The target is integration host factor subunit beta from a Verrucomicrobiales bacterium.

Target sequence: MFPIEEHHTLTKKGIAQYVSQQEGTERPVSQHDLQVIVHHTLDCISDALAEGRKVELRNFGVFDVVTRKARVGRNPKKPTVTVQIPPKKTVRFRPGKELKSAVSHLGLAE

Starting minibinder sequence: GGGYNFNFDFSGLSPERVAQKIIAAAILLALILFEAKNMSPEQIQFAEDFLKAIQKAFEKNRDKFDDDKRETAEQLLEIATVLLEARKNQ

Predicted complex (target, then binder):
Amino acid sequence: MFPIEEHHTLTKKGIAQYVSQQEGTERPVSQHDLQVIVHHTLDCISDALAEGRKVELRNFGVFDVVTRKARVGRNPKKPTVTVQIPPKKTVRFRPGKELKSAVSHLGLAE
Amino acid sequence: GGGYNFNFDFSGLSPERVAQKIIAAAILLALILFEAKNMSPEQIQFAEDFLKAIQKAFEKNRDKFDDDKRETAEQLLEIATVLLEARKNQ
């Protein structure tokens, strides 16, 4: 869990710090240890996204967490009654220049 | 067979959290492949097993993704596929 700070961006350094604090990272790297590291890295990234935090990975790209607007809908069976559709978080990826170059034939911009 | 175990546990998670977790996995794999310039056969096996697990999880849970998350996941999986093939041809 990252502390509350003025800057809510998750970086490669932040991921490494989070993972280094987890159980199972003190041993030589084995297949088991690798799977443990992967598990904690996934949790670090997933929790950041769920918390609405940007994930910024230098040279790779940026994952923006954007809140979709609340919407108003209607029940067709009761058209005079409105239903609030709560806002939802979504994720958009902005690939970086170096990643685009590495995979240029994918149409990510040349 | 004797590959890596990437079983995702989605028990009790909202559809939004399931999609976020799959995206997180795709981010990690694509990042690993992007950063790893030369991979051993063991590392390639790791990446292949991870990609297959993520693809399976994504296909099983497509209904939990809004359009933005689905596009993001598809982009990441395409990037991972291309990068993995490049590593295999080293």
């Amino acid at each position: 869990m990252f502390p509350i700070e003025e800057h809510h961006t998750l970086t490669k350094k932040g991921i490494a710090q989070y993972v280094s604090q987890q159980e199972g990272t003190e041993r030589p790297v084995s297949q088991h240890d690798l799977q443990v590291i992967v598990h904690h890295t996934l949790d670090c990234i997933s929790d950041a996204l769920a918390e609405g935090r940007k994930v910024e990975l230098r040279n790779f790209g940026v994952f923006d967490v954007v809140t979709r607007k609340a919407r108003v809908g209607r029940n067709p069976k009761k058209p005079t009654v409105t239903v609030q559709i709560p806002p939802k978080k979504t994720v958009r990826f902005r690939p970086g220049k170096e990643l685009k170059s590495a995979v240029s034939h994918l149409g990510l911009a040349e | 067979g004797g590959g890596y175990n990437f079983n995702f546990d989605f028990s009790g998670l909202s559809p939004e959290r399931v999609a976020q977790k799959i995206i997180a996995a795709a981010i990690l794999l694509a990042l690993i492949l992007f950063e790893a310039k030369n991979m051993s056969p063991e590392q390639i096996q790791f990446a292949e097993d991870f990609l297959k697990a993520i693809q399976k999880a994504f296909e099983k849970n497509r209904d939990k993704f809004d359009d933005d998350k689905r596009e993001t996941a598809e982009q990441l999986l395409e990037i991972a596929t291309v990068l993995l093939e490049a590593r295999k041809n080293q």

All structures and binding effects described here are computed predictions, not laboratory measurements.

## Variant 1: Gln20→Leu

Gln20, in the binder's first helix, rests against target Ala50. Is predicted binding enhanced by Gln20→Leu?

Prediction: Yes, enhanced. Leu20 keeps target Ala50 and also reaches Leu49, while binder Lys21 gains a salt bridge to target Asp43. A hydrocarbon side chain probably suits the nonpolar Leu49 and Ala50 better than an amide does. This variant becomes the parent, the design on which further swaps are made and judged.

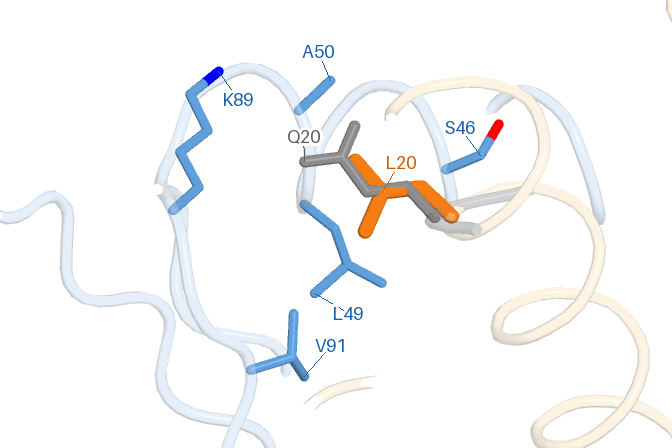
Gln20→Leu, with the old side chain gray, the new one orange, and target Ser46, Leu49, Ala50, Lys89 and Val91 blue. Dashes in these pictures mark polar contacts in a single prediction; a bond that most other predictions lack is treated as absent in the text.

## Variant 2: Phe34→Glu and Asp68→Glu

Binder Phe34, in helix 1, lies against target Asn59, Phe60, Glu98 and Leu99. Binder Asp68, in helix 3, hydrogen-bonds to target Thr90. Is a variant with glutamate at both positions likely to gain or lose affinity?

Prediction: Likely to lose a great deal. The binder can no longer be placed reliably on the target, so its contacts are unknown. A negative charge in a largely oily site beside target Glu98 is a plausible cause, though neither swap is tested alone.

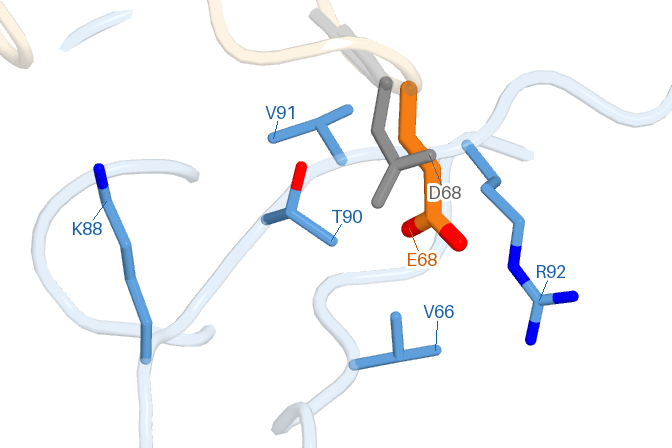
Asp68→Glu, shown with target Val66, Lys88, Thr90, Val91 and Arg92.

## Variant 3: Glu35→Phe

Glu35, in binder helix 1, forms a salt bridge with target Lys12. Would Glu35→Phe hurt the binder's modelled grip?

Prediction: Yes, it would weaken it greatly. Phe35 touches target Lys12 but cannot pair with its charge, which probably explains much of the drop. Binder Leu76 also loses contact with target Phe60.

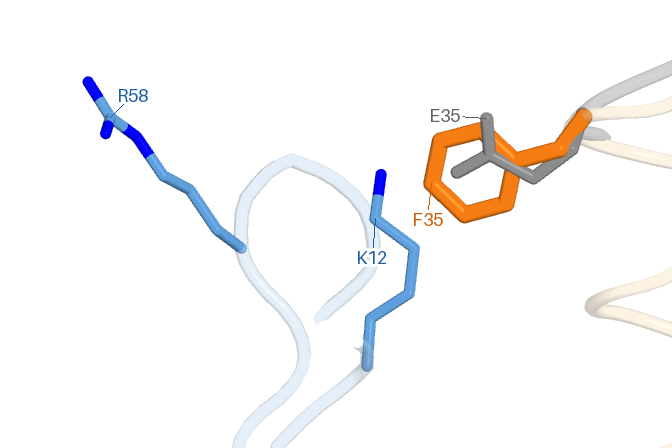
Glu35→Phe beside target Lys12 and Arg58.

## Variant 4: Glu16→Gln and Ile27→Val

In binder helix 1, Glu16 touches target Lys89, and Ile27 sits against target Ile45 and Phe63. Is Glu16→Gln with Ile27→Val expected to be affinity-enhancing, affinity-reducing or affinity-neutral?

Prediction: Affinity-reducing. Gln16 only grazes target Lys89, Val27 no longer reaches target Ile45, and binder Leu76 parts from target Phe60. The shorter nonpolar side chain, the missing charge near a lysine, or both could be responsible.

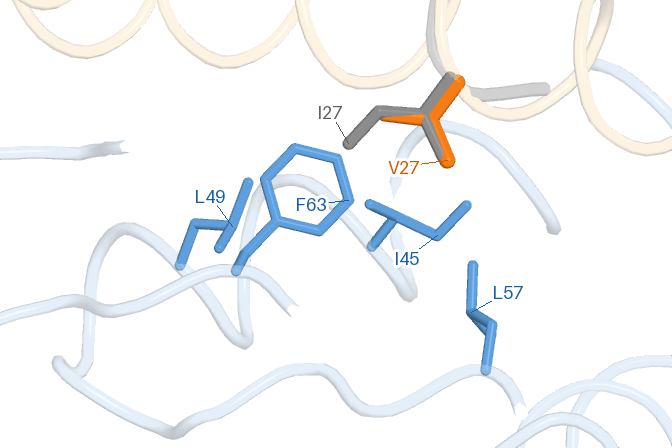
Ile27→Val among target Ile45, Leu49, Leu57 and Phe63.

## Variant 5: Tyr4→Phe

Tyr4, in the binder's opening loop, contacts target Gln31 and Leu34. Does Tyr4→Phe hurt predicted binding?

Prediction: No, it is essentially unchanged. Without its hydroxyl, the ring meets target Gln35 and Val38 instead, apparently trading one patch of the same helix for a comparable one. The swap is not kept.

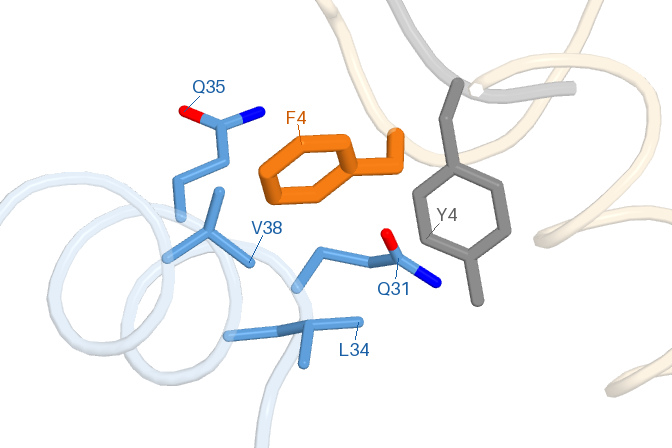
Tyr4→Phe alongside target Gln31, Leu34, Gln35 and Val38.

## Variant 6: Phe65→Leu and Thr72→Val

Phe65, in a binder loop, has no lasting contact with the target. Thr72, in binder helix 3, touches target Phe63 and hydrogen-bonds to the backbone of Val91. Is predicted binding enhanced by Phe65→Leu with Thr72→Val?

Prediction: Yes, enhanced. Val72 gives up the hydrogen bond and nestles against target Phe63 and Phe93, while Leu65 stays out of the interface. Binder Lys69 gains contact with target Val91, and binder Ile79 with target Leu106. Replacing threonine's hydroxyl with a methyl plausibly suits the aromatic surroundings, though Leu65 may contribute indirectly. Both swaps pass into the new parent.

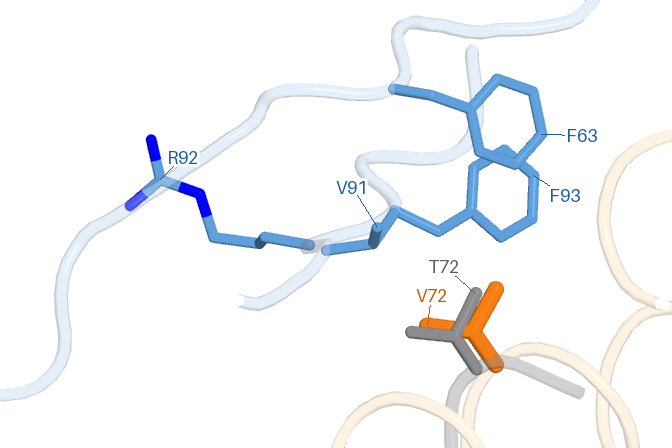
Thr72→Val with target Phe63, Val91, Arg92 and Phe93.

## Variant 7: Ala24→Leu and Ala30→Leu

In binder helix 1, Ala24 fits against target Leu42, Ile45 and Ser46, and Ala30 against target Phe60. Is a variant with leucine at both positions likely to gain or lose affinity?

Prediction: Likely to lose heavily. No dependable arrangement of the complex emerges. The alanines may sit where the chains approach too closely for leucine, although either swap alone could be the cause.

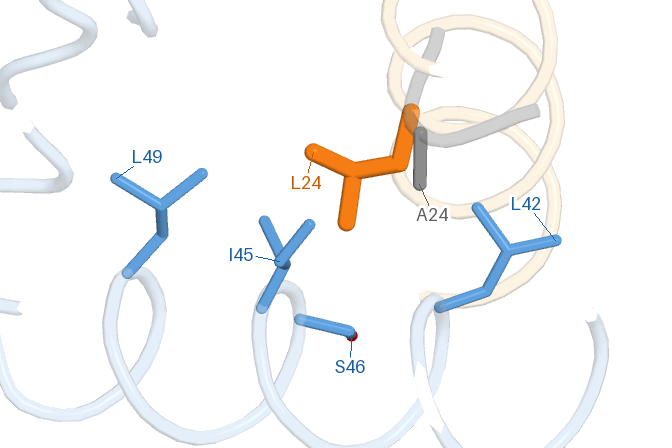
Ala24→Leu with target Leu42, Ile45, Ser46 and Leu49.

## Variant 8: Ala30→Pro

The parent still has Ala30 against target Phe60. Would Ala30→Pro hurt the binder's modelled grip?

Prediction: No, binding should hold steady. Pro30 keeps that contact. Elsewhere, binder Gln75 gains target Phe93 while other contacts lapse, including binder Ile27 with target Ile45. Proline usually strains a helix, but its compact nonpolar ring seems to be accommodated here. The parent keeps alanine.

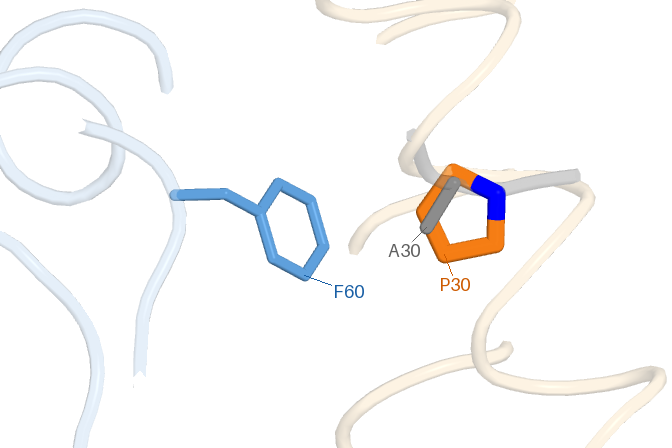
Ala30→Pro next to target Phe60.

## Variant 9: Leu76→Ala

Leu76, in binder helix 3, sits among the rings of target Phe60, Phe63 and Phe93. Is Leu76→Ala expected to enhance affinity, reduce it or be neutral?

Prediction: Strongly affinity-reducing. Ala76 makes no persistent contact with the target, and binder Ala24, Ile27 and Asp66 also lose interactions. Binder Ile79 now reaches target Phe93, but alanine probably leaves a hollow in the aromatic cluster that its neighbours cannot fill.

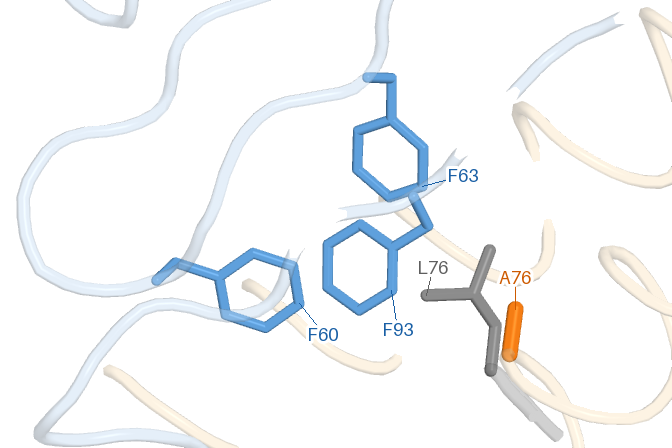
Leu76→Ala with target Phe60, Phe63 and Phe93.

## Variant 10: Glu78→Lys and Ile79→Ala

In binder helix 3, Glu78 just brushes target Leu106, while Ile79 contacts target Leu99, Val103, Leu106 and Leu108. Does Glu78→Lys with Ile79→Ala hurt predicted binding?

Prediction: No, it is essentially unchanged. Lys78 still brushes target Leu106, and Ala79 retains only a faint touch on target Val103. The contacts do not explain why losing so much packing costs so little. Neither swap is kept.

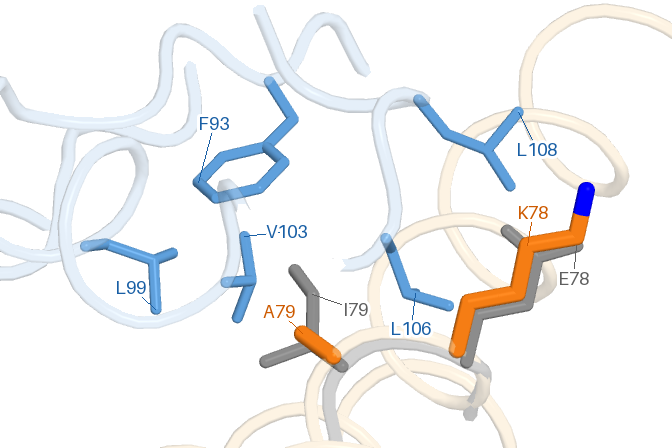
Ile79→Ala and Glu78→Lys with target Phe93, Leu99, Val103, Leu106 and Leu108.

## Variant 11: Val72→Tyr and Ile79→Leu

Binder Val72 lies against target Phe63 and Phe93, and binder Ile79 against target Leu99, Val103, Leu106 and Leu108. Is predicted binding enhanced by Val72→Tyr with Ile79→Leu?

Prediction: No, sharply diminished. The binder's position becomes too uncertain to read contacts from. Since position 79 accepts alanine in variant 10, crowding by the bulky Tyr72 is the likelier explanation, but leucine's different branching could also matter.

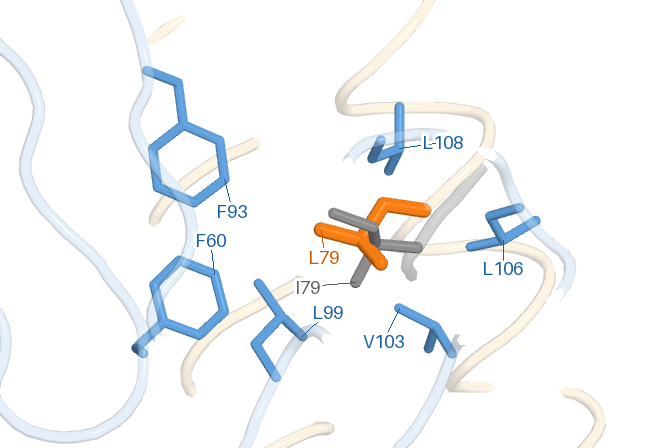
Ile79→Leu with target Phe60, Phe93, Leu99, Val103, Leu106 and Leu108.

## Variant 12: Asn7→Asp and Leu20→Ala

Binder Asn7 lies in a loop without a regular target partner, and binder Leu20 covers target Leu49 and Ala50. Is the variant with Asn7→Asp and Leu20→Ala likely to gain or lose affinity?

Prediction: Likely to lose affinity. Asp7 remains unengaged, and Ala20 touches only target Ser46. Although binder Ile23 picks up target Leu49, the result fits variant 1 in suggesting that leucine's nonpolar reach matters. An effect of the new charge at position 7 cannot be excluded.

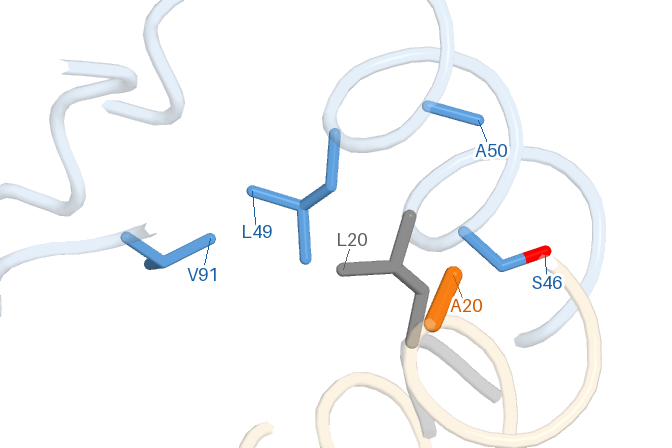
Leu20→Ala with target Ser46, Leu49, Ala50 and Val91.

## Variant 13: Gly2→Asn

Gly2, near the start of the binder chain, has no stable target contact. Would Gly2→Asn hurt the binder's modelled grip?

Prediction: No, binding should hold steady. Asn2 finds no partner either, so its amide probably just faces water. The parent is unchanged.

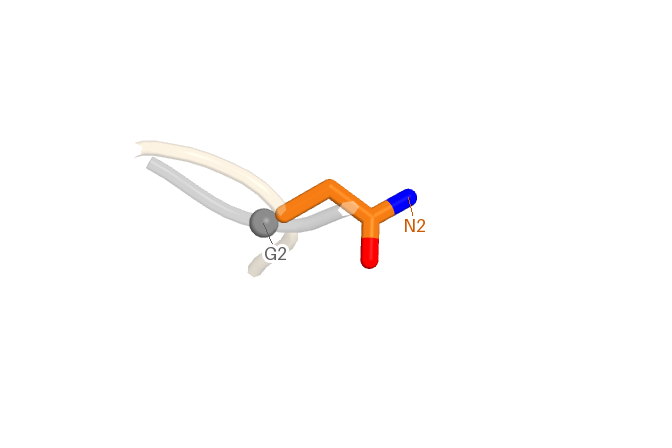
Gly2→Asn, with no target residue near enough to draw.

## Variant 14: Ala25→Leu and Phe46→Val

Ala25, in binder helix 1, touches target Leu42. Phe46, in binder helix 2, leans on target Leu34 and Val38. Is Ala25→Leu with Phe46→Val expected to be affinity-enhancing, affinity-reducing or affinity-neutral?

Prediction: Affinity-reducing. Leu25 still meets only target Leu42, while Val46 falls out of contact. Binder Gly3 loses its hydrogen bond to target Gln31, and binder Asp68 its salt bridge to target Arg68. Removing the ring probably uncovers a nonpolar patch, though added bulk at position 25 may share the blame.

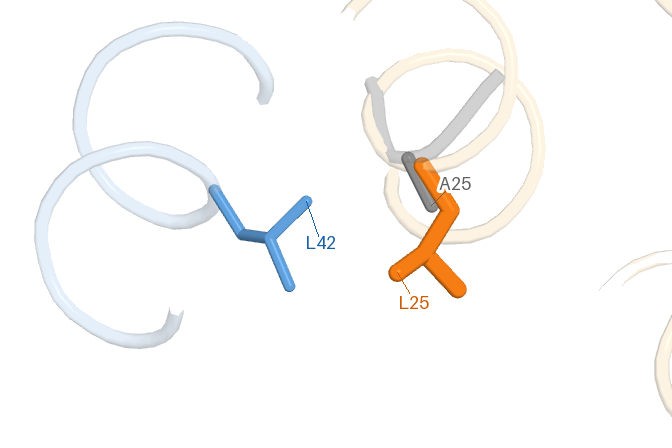
Ala25→Leu beside target Leu42.

## Variant 15: Glu78→Phe

Binder Glu78 only skims target Leu106. Does Glu78→Phe hurt predicted binding?

Prediction: No, it is essentially unchanged. Phe78 forms no consistent contact, suggesting that this position lies too near the rim of the interface for the ring to be buried. The swap is set aside.

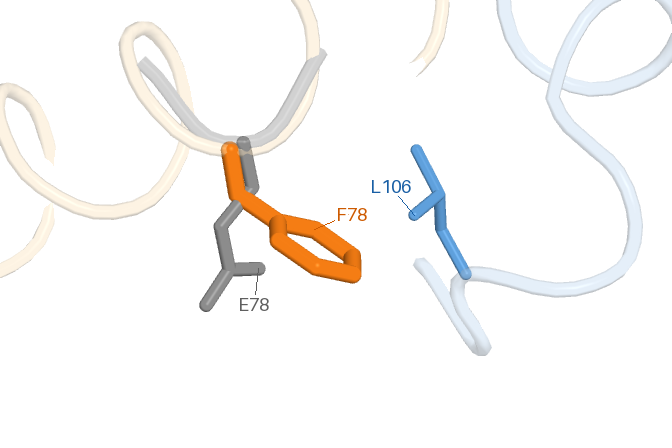
Glu78→Phe with target Leu106.

## Variant 16: Glu78→Trp

The parent retains Glu78 and its glancing contact with target Leu106. Is predicted binding enhanced by Glu78→Trp?

Prediction: No, essentially unaltered. Trp78 reaches target Val103, Ala109 and Glu110, and binder Gln75 and Ala86 also gain contacts. However, binder Ile79 loses target Leu106 and Leu108, and binder Leu83 loses target Val103. The large ring seems to redistribute packing without net benefit, and it is not kept.

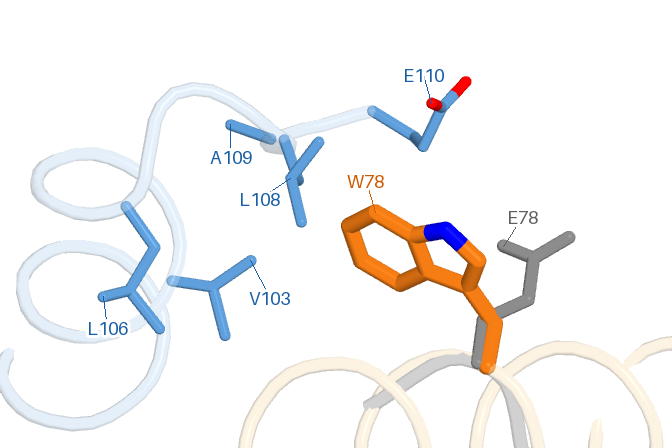
Glu78→Trp with target Val103, Leu106, Leu108, Ala109 and Glu110.

## Variant 17: Leu31→Gln and Phe34→Leu

In binder helix 1, Leu31 meets target Leu57 and Phe60, and Phe34 meets target Asn59, Phe60, Glu98 and Leu99. Is the variant with Leu31→Gln and Phe34→Leu likely to gain or lose affinity?

Prediction: Likely to lose affinity. Gln31 lets go of target Leu57, Leu34 of target Glu98, and binder Val72 of target Phe63 and Phe93. A polar amide and a smaller side chain probably cover this mostly hydrophobic surface less well, but their effects cannot be separated.

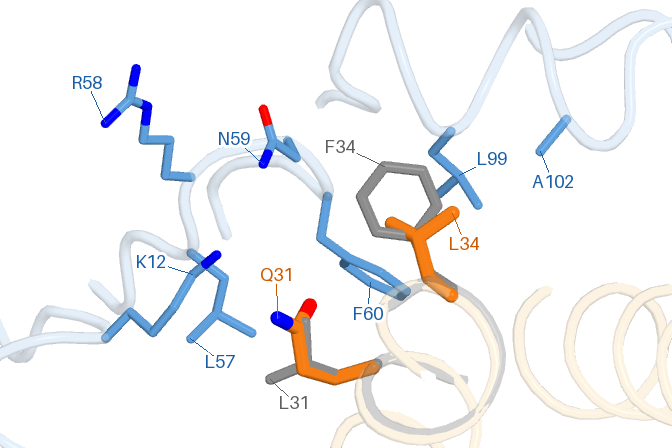
Phe34→Leu and Leu31→Gln with target residues including Leu57, Asn59, Phe60 and Leu99.

## Variant 18: Lys69→Asp

Lys69, in binder helix 3, hydrogen-bonds to the backbone of target Lys89 and touches target Val91. Would Lys69→Asp hurt the binder's modelled grip?

Prediction: No, binding should hold steady. Asp69 bonds to the backbone of target Val91 instead, amid gains and losses elsewhere. The charge reversal may be tolerated because the lysine has no salt bridge with the target to lose. The parent keeps Lys69.

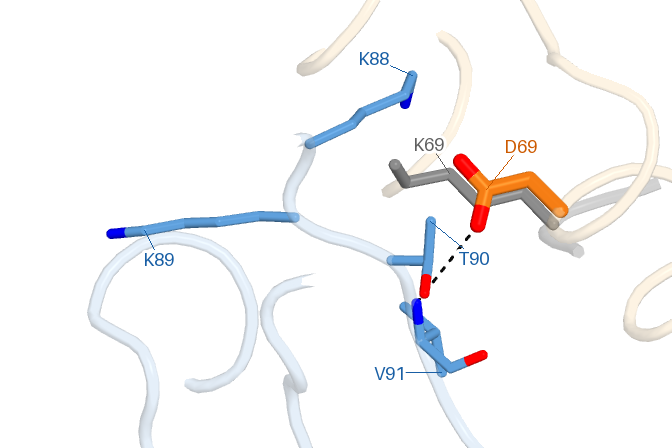
Lys69→Asp with target Lys88, Lys89, Thr90 and Val91.

## Variant 19: Phe50→Leu

Phe50, in binder helix 2, makes only slight contact with target Val38 and Leu42. Is Phe50→Leu expected to enhance affinity, reduce it or be neutral?

Prediction: Affinity-neutral. Leu50 has no sustained contact with the target, and the ring's light touch presumably contributes little. The swap is not adopted.

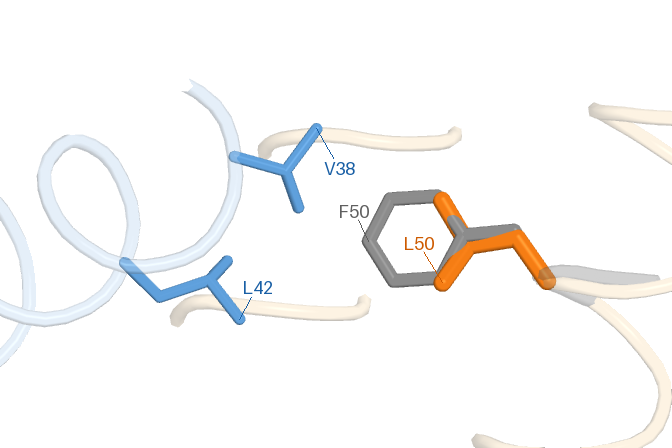
Phe50→Leu with target Val38 and Leu42.

## The resulting design

The best design is variant 6, which carries Gln20→Leu, Phe65→Leu and Thr72→Val. It is predicted to bind far better than the starting design, and its interface is modelled with confidence.

Final sequence: GGGYNFNFDFSGLSPERVALKIIAAAILLALILFEAKNMSPEQIQFAEDFLKAIQKAFEKNRDKLDDDKREVAEQLLEIATVLLEARKNQ

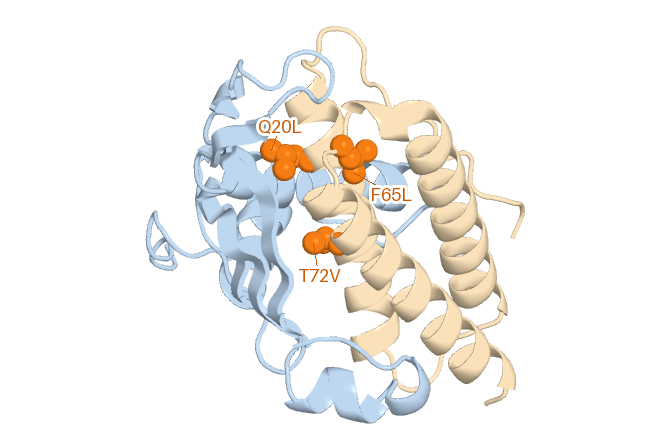
The whole final complex, with the target pale blue, the binder pale orange, and the side chains that differ from the start as orange spheres.

## What the target wants

The predictions favor a closely fitted nonpolar face on binder helices 1 and 3, centred on target Phe60, Phe63 and Phe93. Single swaps give the clearest support to binder Leu76 in that cluster, to Leu20 over target Leu49 and Ala50, and to an acidic Glu35 opposite target Lys12.

Paired swaps suggest, less directly, that the binder does best with a compact, nonpolar Val72, aliphatic Ile27 and Leu31, aromatic Phe34 and Phe46, and small residues at positions 24 and 30. Binder positions 2, 4, 50, 69 and 78 accept the swaps tried without a predicted gain, and even the well-connected Ile79 can shrink to alanine alongside Lys78.

The predictions argue against trimming binder Leu76 or giving up the Glu35 salt bridge. They also caution against shortening binder residues 20, 27 or 46, placing polar or charged groups at 31 or 34, and forcing bulky side chains into 24, 30 or 72.